# Substitutions in a minibinder against a Bacillota NADPH-dependent FMN reductase

The starting design was a helical minibinder of 63 residues, modelled with its first and third helices and its C-terminal tail against an NADPH-dependent FMN reductase from Bacillota. All structures and effects on binding were computed by a model, and none was measured.

Target sequence: MSRILIAYFSRAGENYFGGAMRTVKVGNTEIAANFIQKLTDADVYKIEMKTPYSQDYKTCVSEAVRDLKSSARPEIIDPPEDIHGYDTVILAYPNYCSTVPCAVFTFLENYDFTGKTILPLCTNEGSGMGKSVSDIQAVCPGAHVADGLSLIGSRVSSSAQVIKNWLETQNVIE

Starting binder sequence: GDEERKQEYLDLIQEYIDVMKERGYDPNAVARVENLYDQISASSDPEEIDRLFIKKMGLVVNS

Structure prediction before any mutation:
């Protein structure tokens, strides 16, 4: 039995959703992570920033771009002390600036992923995975980082079967 | 005002272009954002400027 951790970043509030700006009550990545948890019964860690990004979308983009420019590692709340007990980490994140949110780097850089499998799941509105898989690999040099799953975030509520099929393909579930 | 908001968009887009170039993003991806800069810069229609910004920069940060 594989020991699995679901680690995810998600931002509710003002977001681009299905071709328009909306205020979403639950981020699309969180919905995906909830499907994964139901399918796997795995432990879950939500990557939450101590100082969240602005609720205003334009300001959030500016903050995210500046974090990327400065290689910021925003402080995160209550990360696990260690991940020794997990063989596989399912890492779910929205596409930020064609990569992961900088707080995801904070999470990844806390631990030694040598010998572990990282399964990326990236929500986006059509931009795909960007450089996220290669950036994850760069900060986790001993890990096996899979190609991952790209999901259209605004359609995530109807993606439970796609997620299930992916997890089966990855031998996470039977 | 409208002109201040246009300049705020252009400044943010330029900052993202600079980051993309510094981090070695695909030249085609950089070119698409540079084209957005040019489209907004050439427009004097505030509604068009807002639509252009949202259409492209709305994909930069997701939920």
């Amino acid at each position: 039995m594989s020991r699995i951790l679901i680690a995810y970043f998600s931002r509710a509030g003002e977001n681009y959703f299905g071709g328009a700006m909306r205020t979403v009550k639950v981020g699309n990545t969180e919905i995906a992570a909830n499907f994964i948890q139901k399918l796997t019964d795995a432990d879950v860690y939500k990557i939450e920033m101590k100082t969240p990004y602005s609720q205003d979308y334009k300001t959030c983009v500016s903050e995210a771009v500046r974090d990327l420019k400065s290689s910021a590692r925003p402080e995160i709340i209550d990360p696990p002390e260690d991940i020794h007990g997990y063989d596989t980490v399912i890492l779910a994140y929205p596409n930020y600036c064609s990569t992961v949110p900088c707080a995801v780097f904070t999470f990844l850089e806390n631990y030694d992923f040598t010998g572990k499998t990282i399964l990326p799941l990236c929500t986006n509105e059509g931009s795909g995975m960007g450089k996220s898989v290669s950036d994850i690999q760069a900060v986790c040099p001993g890990a096996h980082v899979a190609d991952g799953l790209s999901l259209i975030g605004s359609r995530v509520s109807s993606s439970a079967q796609v997620i299930k099929n992916w997890l089966e393909t990855q031998n996470v579930i039977e | 005002g409208d002109e201040e908001r246009k300049q705020e968009y252009l400044d943010l887009i330029q900052e993202y272009i600079d980051v993309m170039k510094e981090r070695g993003y695909d030249p085609n991806a950089v070119a698409r954002v540079e084209n957005l800069y040019d489209q907004i810069s050439a427009s004097s229609d505030p509604e068009e400027i807002d639509r252009l910004f949202i259409k492209k920069m709305g994909l930069v940060v997701n939920s």

Binder helix 1 followed a helical stretch of the target. Its Glu8 and Glu15 formed salt bridges with target Lys58 and Arg66, its Tyr16 lay against target Val65 and Cys97, and its Val19 met target Leu68 and Lys69. From the end of helix 3 through the tail, binder residues Val60 to Ser63 made backbone hydrogen bonds with the target. Each mutant was compared with its parent, the best design at that point.

## 1. Y25T

Replacing Tyr25, in the binder loop after helix 1, with threonine was predicted to be tolerated. Tyrosine had hydrogen-bonded to the backbone of target Cys97 and rested against Ser98 and Lys131, whereas threonine only grazed Lys131. Binder Arg23 exchanged its hydrogen bond to the target Leu68 backbone for a salt bridge with Asp135, and binder Glu15 lost its salt bridge. The parent was retained.

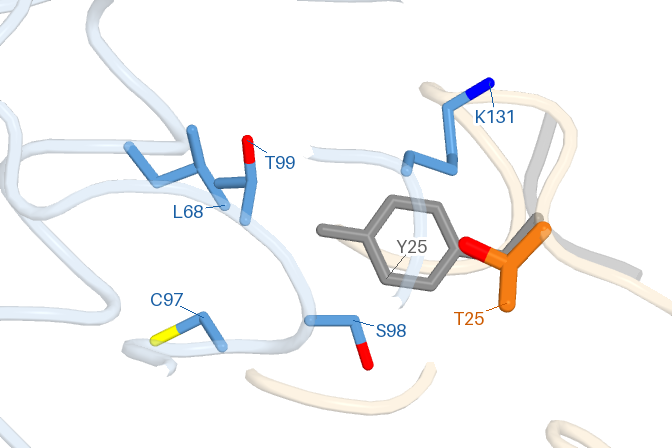
Y25T with the old side chain in gray, the new one in orange, and target residues including Cys97, Ser98 and Lys131 in blue. The close-ups each come from a single predicted structure, whose polar contacts are dashed; the text counts only contacts that most of the models share.

## 2. V61I

Isoleucine in place of Val61 in the binder tail left predicted affinity about the same, and was not adopted. It preserved the backbone hydrogen bond to target Tyr57 and the packing against target Tyr57, Val61 and Tyr96. The larger side chain also reached target Ala64, without evident benefit.

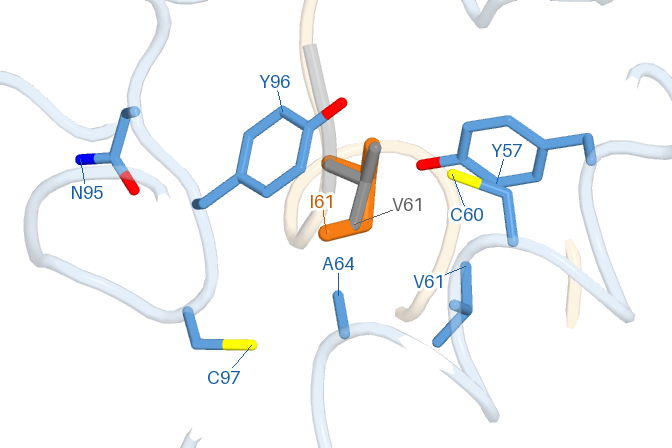
V61I among target Tyr57, Val61, Ala64 and Tyr96.

## 3. E15W

Tryptophan at binder position 15, in helix 1, gave a large predicted loss and was discarded. The glutamate's salt bridge with target Arg66 gave way to packing against Val65, Leu68, Lys69 and Cys97. Binder Arg23 and Tyr25 gained contacts, but Leu12, Tyr16 and Val19 parted from target Val61, Val65 and Leu68, respectively. The bulky indole may have found room by displacing its own neighbors.

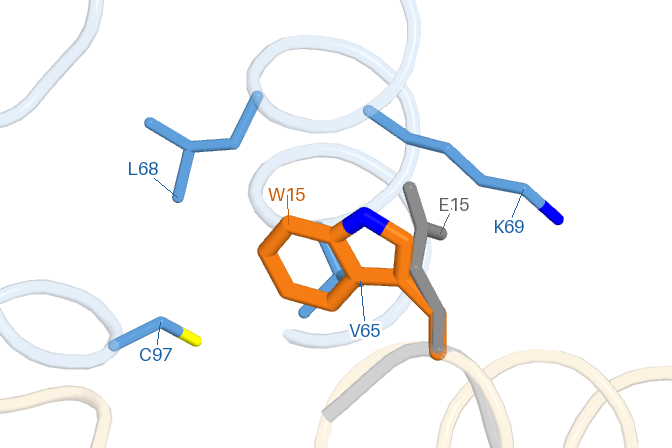
E15W, with the old binder superposed on the new pose, beside target Val65, Leu68, Lys69 and Cys97.

## 4. K55R

The calculation was indifferent to exchanging Lys55 for arginine in binder helix 3. Both side chains are positively charged, and both made only marginal contact with target Tyr16. Lysine was kept.

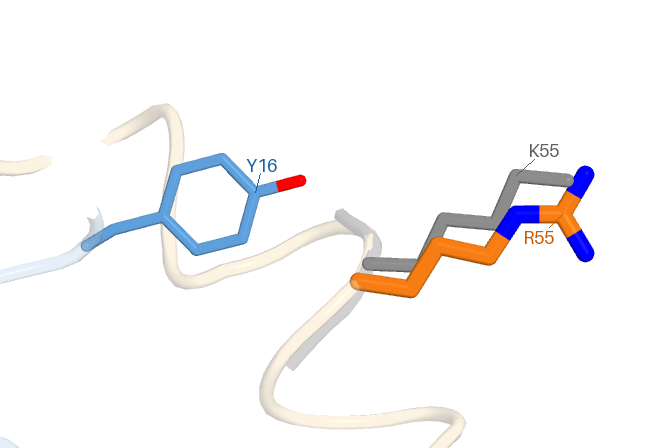
K55R beside target Tyr16.

## 5. Y16H

Histidine in place of Tyr16, in binder helix 1, was strongly disfavored by the calculation and was dropped. Tyrosine had covered target Val65 and Cys97. The mutant could not be placed reliably, so its contacts were unknown, although a smaller, more polar ring would plausibly suit this nonpolar patch less well.

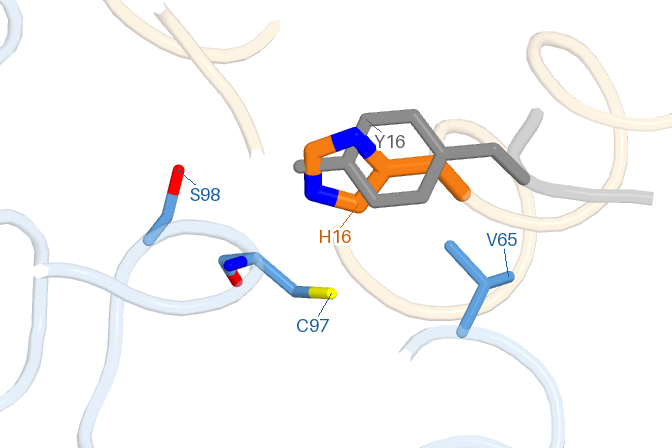
Y16H with target Val65, Cys97 and Ser98.

## 6. Y25N

Asparagine at binder loop position 25 produced a predicted gain, and this mutant became the parent. It gave up tyrosine's hydrogen bond to target Cys97 and only brushed Ser98 and Lys131, while binder Arg23 traded its bond to the target Leu68 backbone for a salt bridge with Asp135. The same trade had brought no gain in Y25T, so it cannot alone explain the result. Here the salt bridge of binder Glu15 survived, but the contacts did not establish why asparagine fared better.

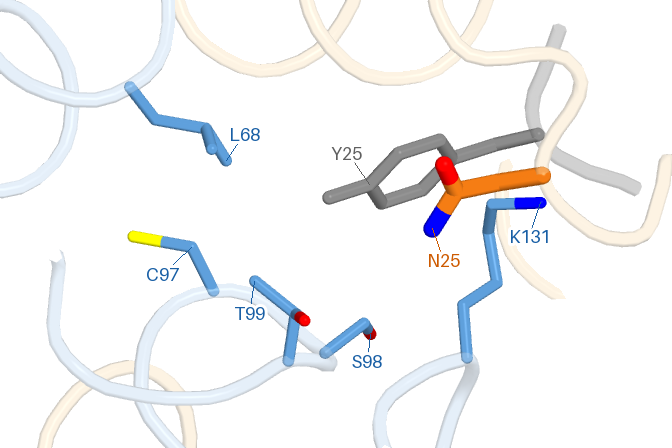
Y25N near target Cys97, Ser98 and Lys131.

## 7. N62D

Predicted affinity decreased when Asn62 in the binder tail became aspartate, and the parent stood. The backbone pairing with target Asn95 persisted, and aspartate hydrogen-bonded to Ser127 and the Glu125 backbone. However, binder Ser63 lost its bonds to target Ser10 and Arg11 while gaining one to Thr29, and binder Val60 left target Val61. A negative charge near target Glu125 may have unsettled the tail.

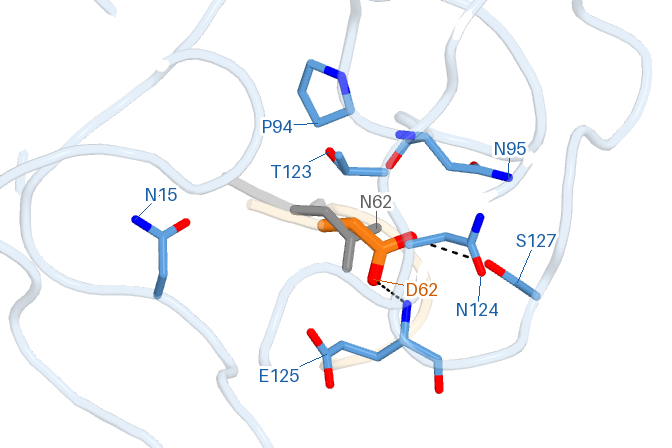
N62D among target Asn95, Asn124, Glu125 and Ser127.

## 8. N62G

Glycine at the same binder position was predicted to be neutral. Packing against target Pro94 and Asn124 disappeared with the side chain, yet the main-chain hydrogen bond with Asn95 remained. This suggested that the position contributed chiefly through its backbone. Asparagine stayed.

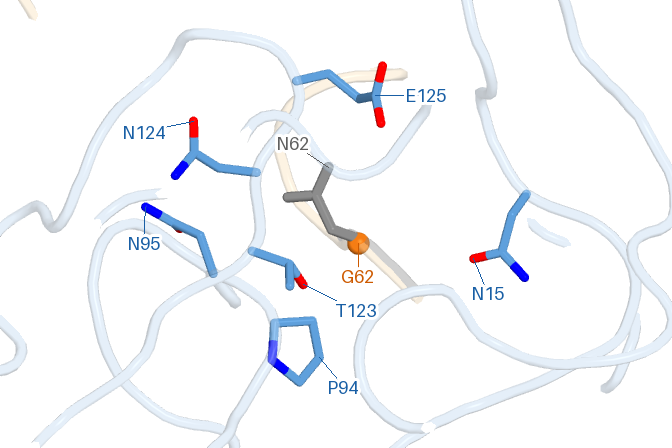
N62G with target Pro94, Asn95 and Asn124.

## 9. V19Q

With glutamine replacing Val19 in helix 1, the binder was far less likely to bind, by the model. Valine had nestled against target Leu68 and Lys69, whose hydrocarbon portions probably suit a compact nonpolar group better than a longer amide. No dependable arrangement of the mutant complex emerged to confirm this, and the substitution was discarded.

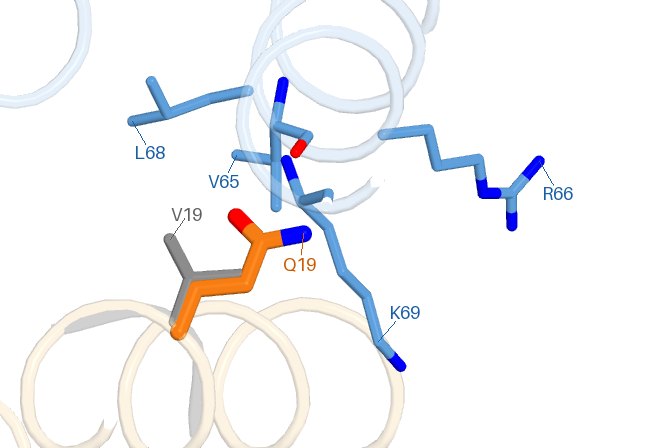
V19Q, with the mutant superposed on the earlier design's pose, near target Val65, Arg66, Leu68 and Lys69.

## 10. Y16F

Changing Tyr16 to phenylalanine in binder helix 1 was predicted to be damaging, so tyrosine was retained. The ring still lay against target Val65 and Cys97, and binder Asn25 gained packing with target Lys131. These contacts did not explain the loss. Together with Y16H, the outcome suggested that both the large ring and its hydroxyl mattered.

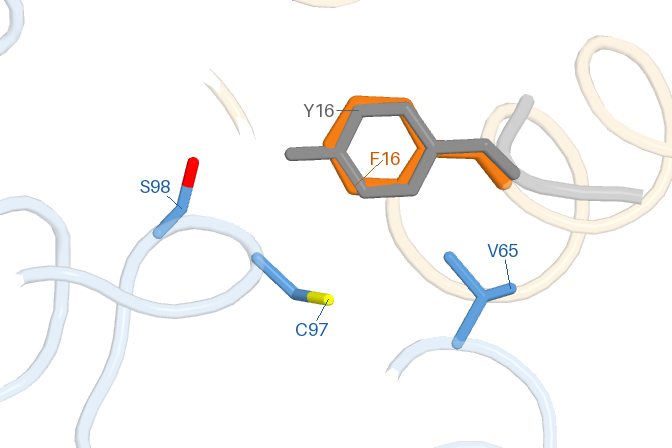
Y16F beside target Val65, Cys97 and Ser98.

## 11. K56Y

Tyrosine in place of Lys56, in binder helix 3, gave a large predicted gain and joined Y25N in the parent. Lysine had made no consistent target contact, and tyrosine only skimmed target Val61 and Val65. Elsewhere, binder Tyr16 acquired a hydrogen bond to the target Cys97 backbone, and binder Met57 settled against target Tyr57 and Lys58, although binder Leu12 and Glu15 lost some packing. The benefit may therefore have been indirect: replacing a charge with an aromatic ring beside a nonpolar patch could have helped nearby residues seat themselves.

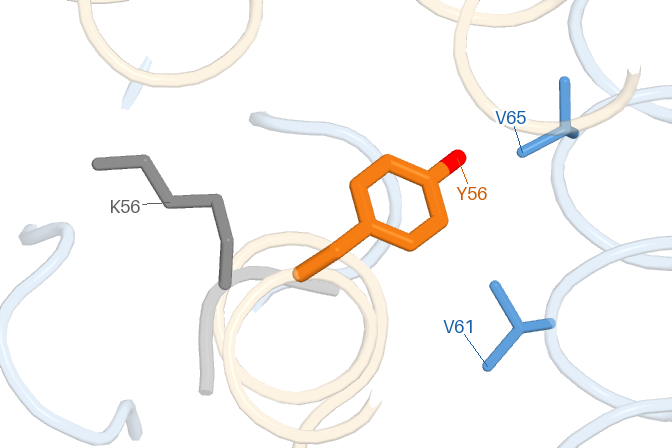
K56Y with target Val61 and Val65.

## 12. N62Y

Tyrosine at binder tail position 62 changed predicted affinity little and was not carried forward. It kept the backbone pairing with target Asn95, extended the packing from Asn124 to Asn95, Glu125 and Ser127, and hydrogen-bonded to Ser127. Binder Ser63 meanwhile exchanged a hydrogen bond to target Asn28 for packing. The site apparently had room for a ring without needing one.

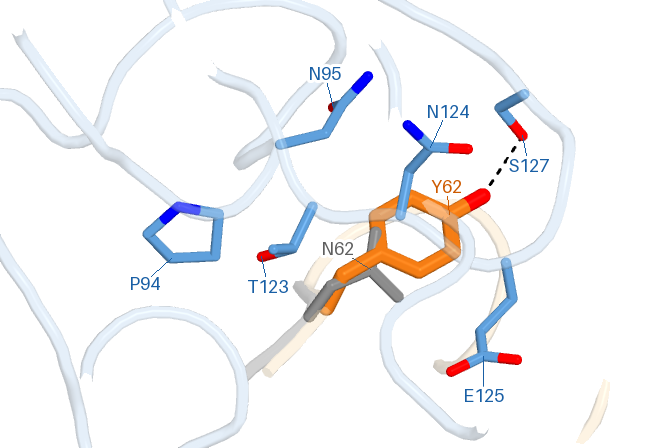
N62Y among target Asn95, Asn124, Glu125 and Ser127.

## 13. V60I

Enlarging Val60 to isoleucine, at the end of binder helix 3, brought neither a predicted gain nor a loss. Contact with target Val61 and the backbone hydrogen bond with Cys97 were preserved. Packing against target Cys97 was lost, while the backbone of binder Leu59 gained a bond to target Ser127. Valine remained in the parent.

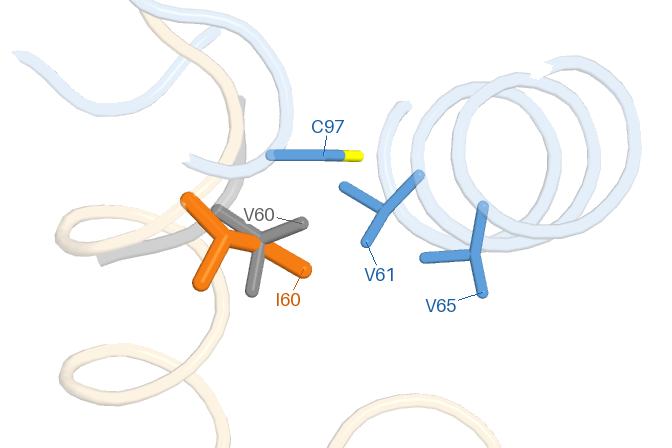
V60I near target Val61, Val65 and Cys97.

## 14. R23K

Lysine was predicted to be tolerated in place of Arg23 in binder helix 1. It stayed against target Leu68 but replaced the salt bridge to Asp135 with hydrogen bonds to Ser71 and the Leu68 backbone. The alternative polar contacts seemed to be of similar value, and arginine was kept.

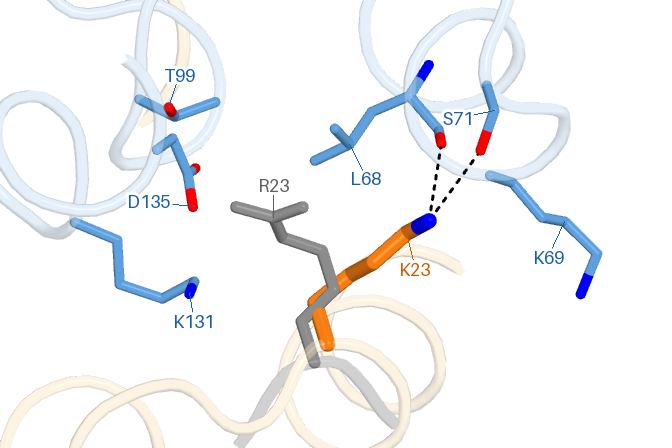
R23K with target Leu68, Ser71 and Asp135.

## 15. E15N

The mutant carrying asparagine at position 15 of binder helix 1 was about as likely to bind as its parent, by the model, and was not adopted. A hydrogen bond to target Lys69 replaced the salt bridge with Arg66, and binder Val19 lost contact with target Leu68. The salt bridge thus appeared dispensable, pointing to bulk as the likelier problem in E15W.

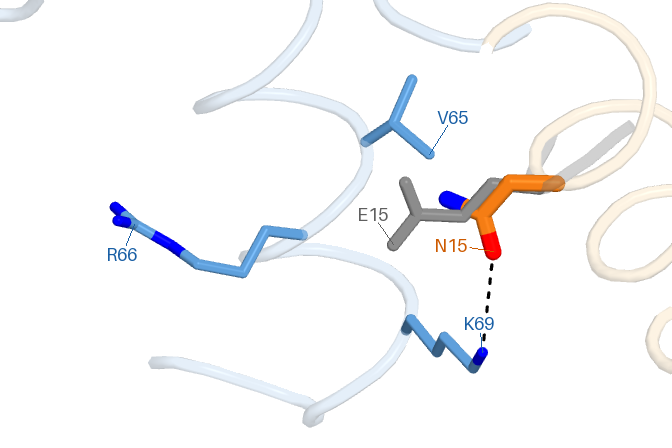
E15N beside target Val65, Arg66 and Lys69.

## 16. V61E

Glutamate in place of Val61 in the binder tail was disfavored by the calculation and was dropped. It retained valine's contacts with target Tyr57, Val61 and Tyr96, reached Cys60 and hydrogen-bonded to Tyr96. Since isoleucine had been tolerated, the cost of removing water from a carboxylate in these largely nonpolar surroundings probably outweighed the added contacts.

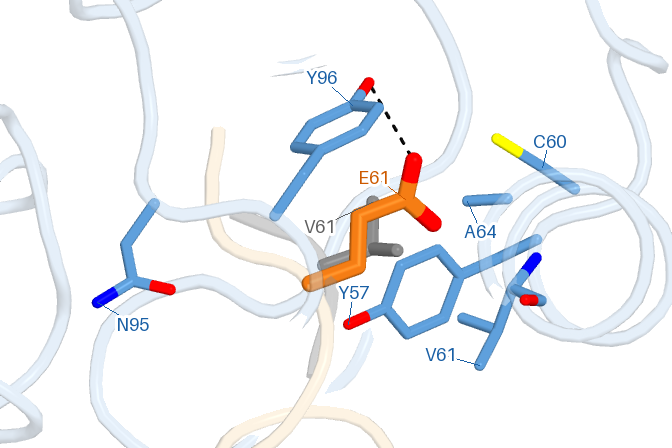
V61E among target Tyr57, Cys60, Val61 and Tyr96.

## 17. N62A

Predicted affinity held steady with alanine at binder tail position 62, and the parent was unchanged. Alanine maintained the backbone pairing with target Asn95 and lay against Asn95 as well as Asn124. Of the replacements tried here, only the charged aspartate had been disfavored, suggesting that charge mattered more than size.

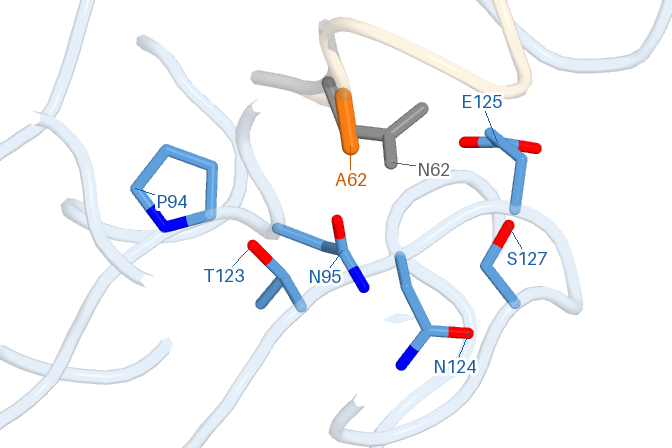
N62A with target Pro94, Asn95, Asn124 and Glu125.

## 18. F53K

Substituting lysine for Phe53 in binder helix 3 was neutral in the calculation. Phenylalanine had leaned on target Lys58, whereas lysine found no lasting partner, and binder Glu8 also lost its salt bridge to that target residue. Neither contact appeared essential. Phenylalanine was retained.

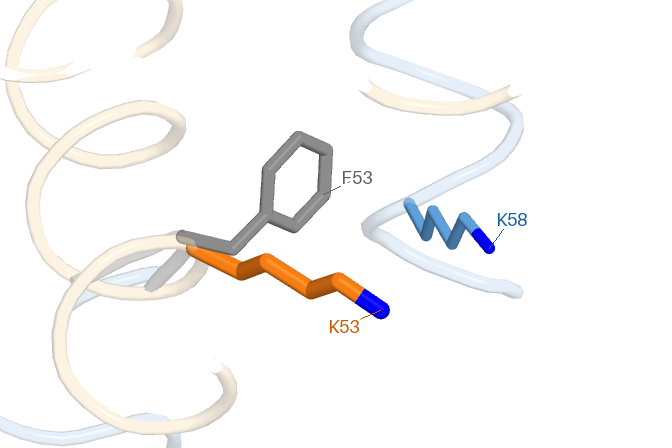
F53K beside target Lys58.

## The resulting design and the target's preferences

The best design carried Y25N and K56Y. It showed a large predicted gain over the start, and its interface was modelled with confidence.

Final binder sequence: GDEERKQEYLDLIQEYIDVMKERGNDPNAVARVENLYDQISASSDPEEIDRLFIKYMGLVVNS

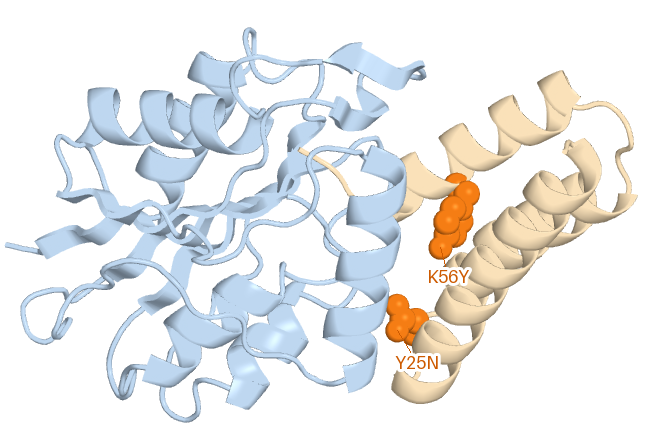
The whole final complex, with the target in pale blue, the binder in pale orange, and the Y25N and K56Y side chains as orange spheres.

The predictions favored a helix 1 anchored by tyrosine at position 16 and compact, nonpolar valine at 19. In the final complex, binder Tyr16 covered target Val65 and Cys97 and hydrogen-bonded to Ser98 and the Cys97 backbone, while binder Val19 met target Leu68 and Lys69. Tyrosine at binder position 56 and asparagine at 25 were also favored, despite modest direct contact.

At the C terminus, the modelled interface rested on backbone hydrogen bonds from binder residues 60 to 63 to target residues including Cys97, Tyr57, Asn95 and Asn28. Valine or isoleucine suited binder positions 60 and 61, and position 62 accepted uncharged residues as different as glycine and tyrosine. The salt bridges of binder Glu8, Glu15 and Arg23 could each be lost or exchanged at little predicted cost.

The calculation disfavored tryptophan at binder position 15, histidine or phenylalanine at 16, glutamine at 19, and acidic residues at 61 or 62. Extra contacts alone did not raise predicted affinity; the favored substitutions were ones that left the anchoring residues in place.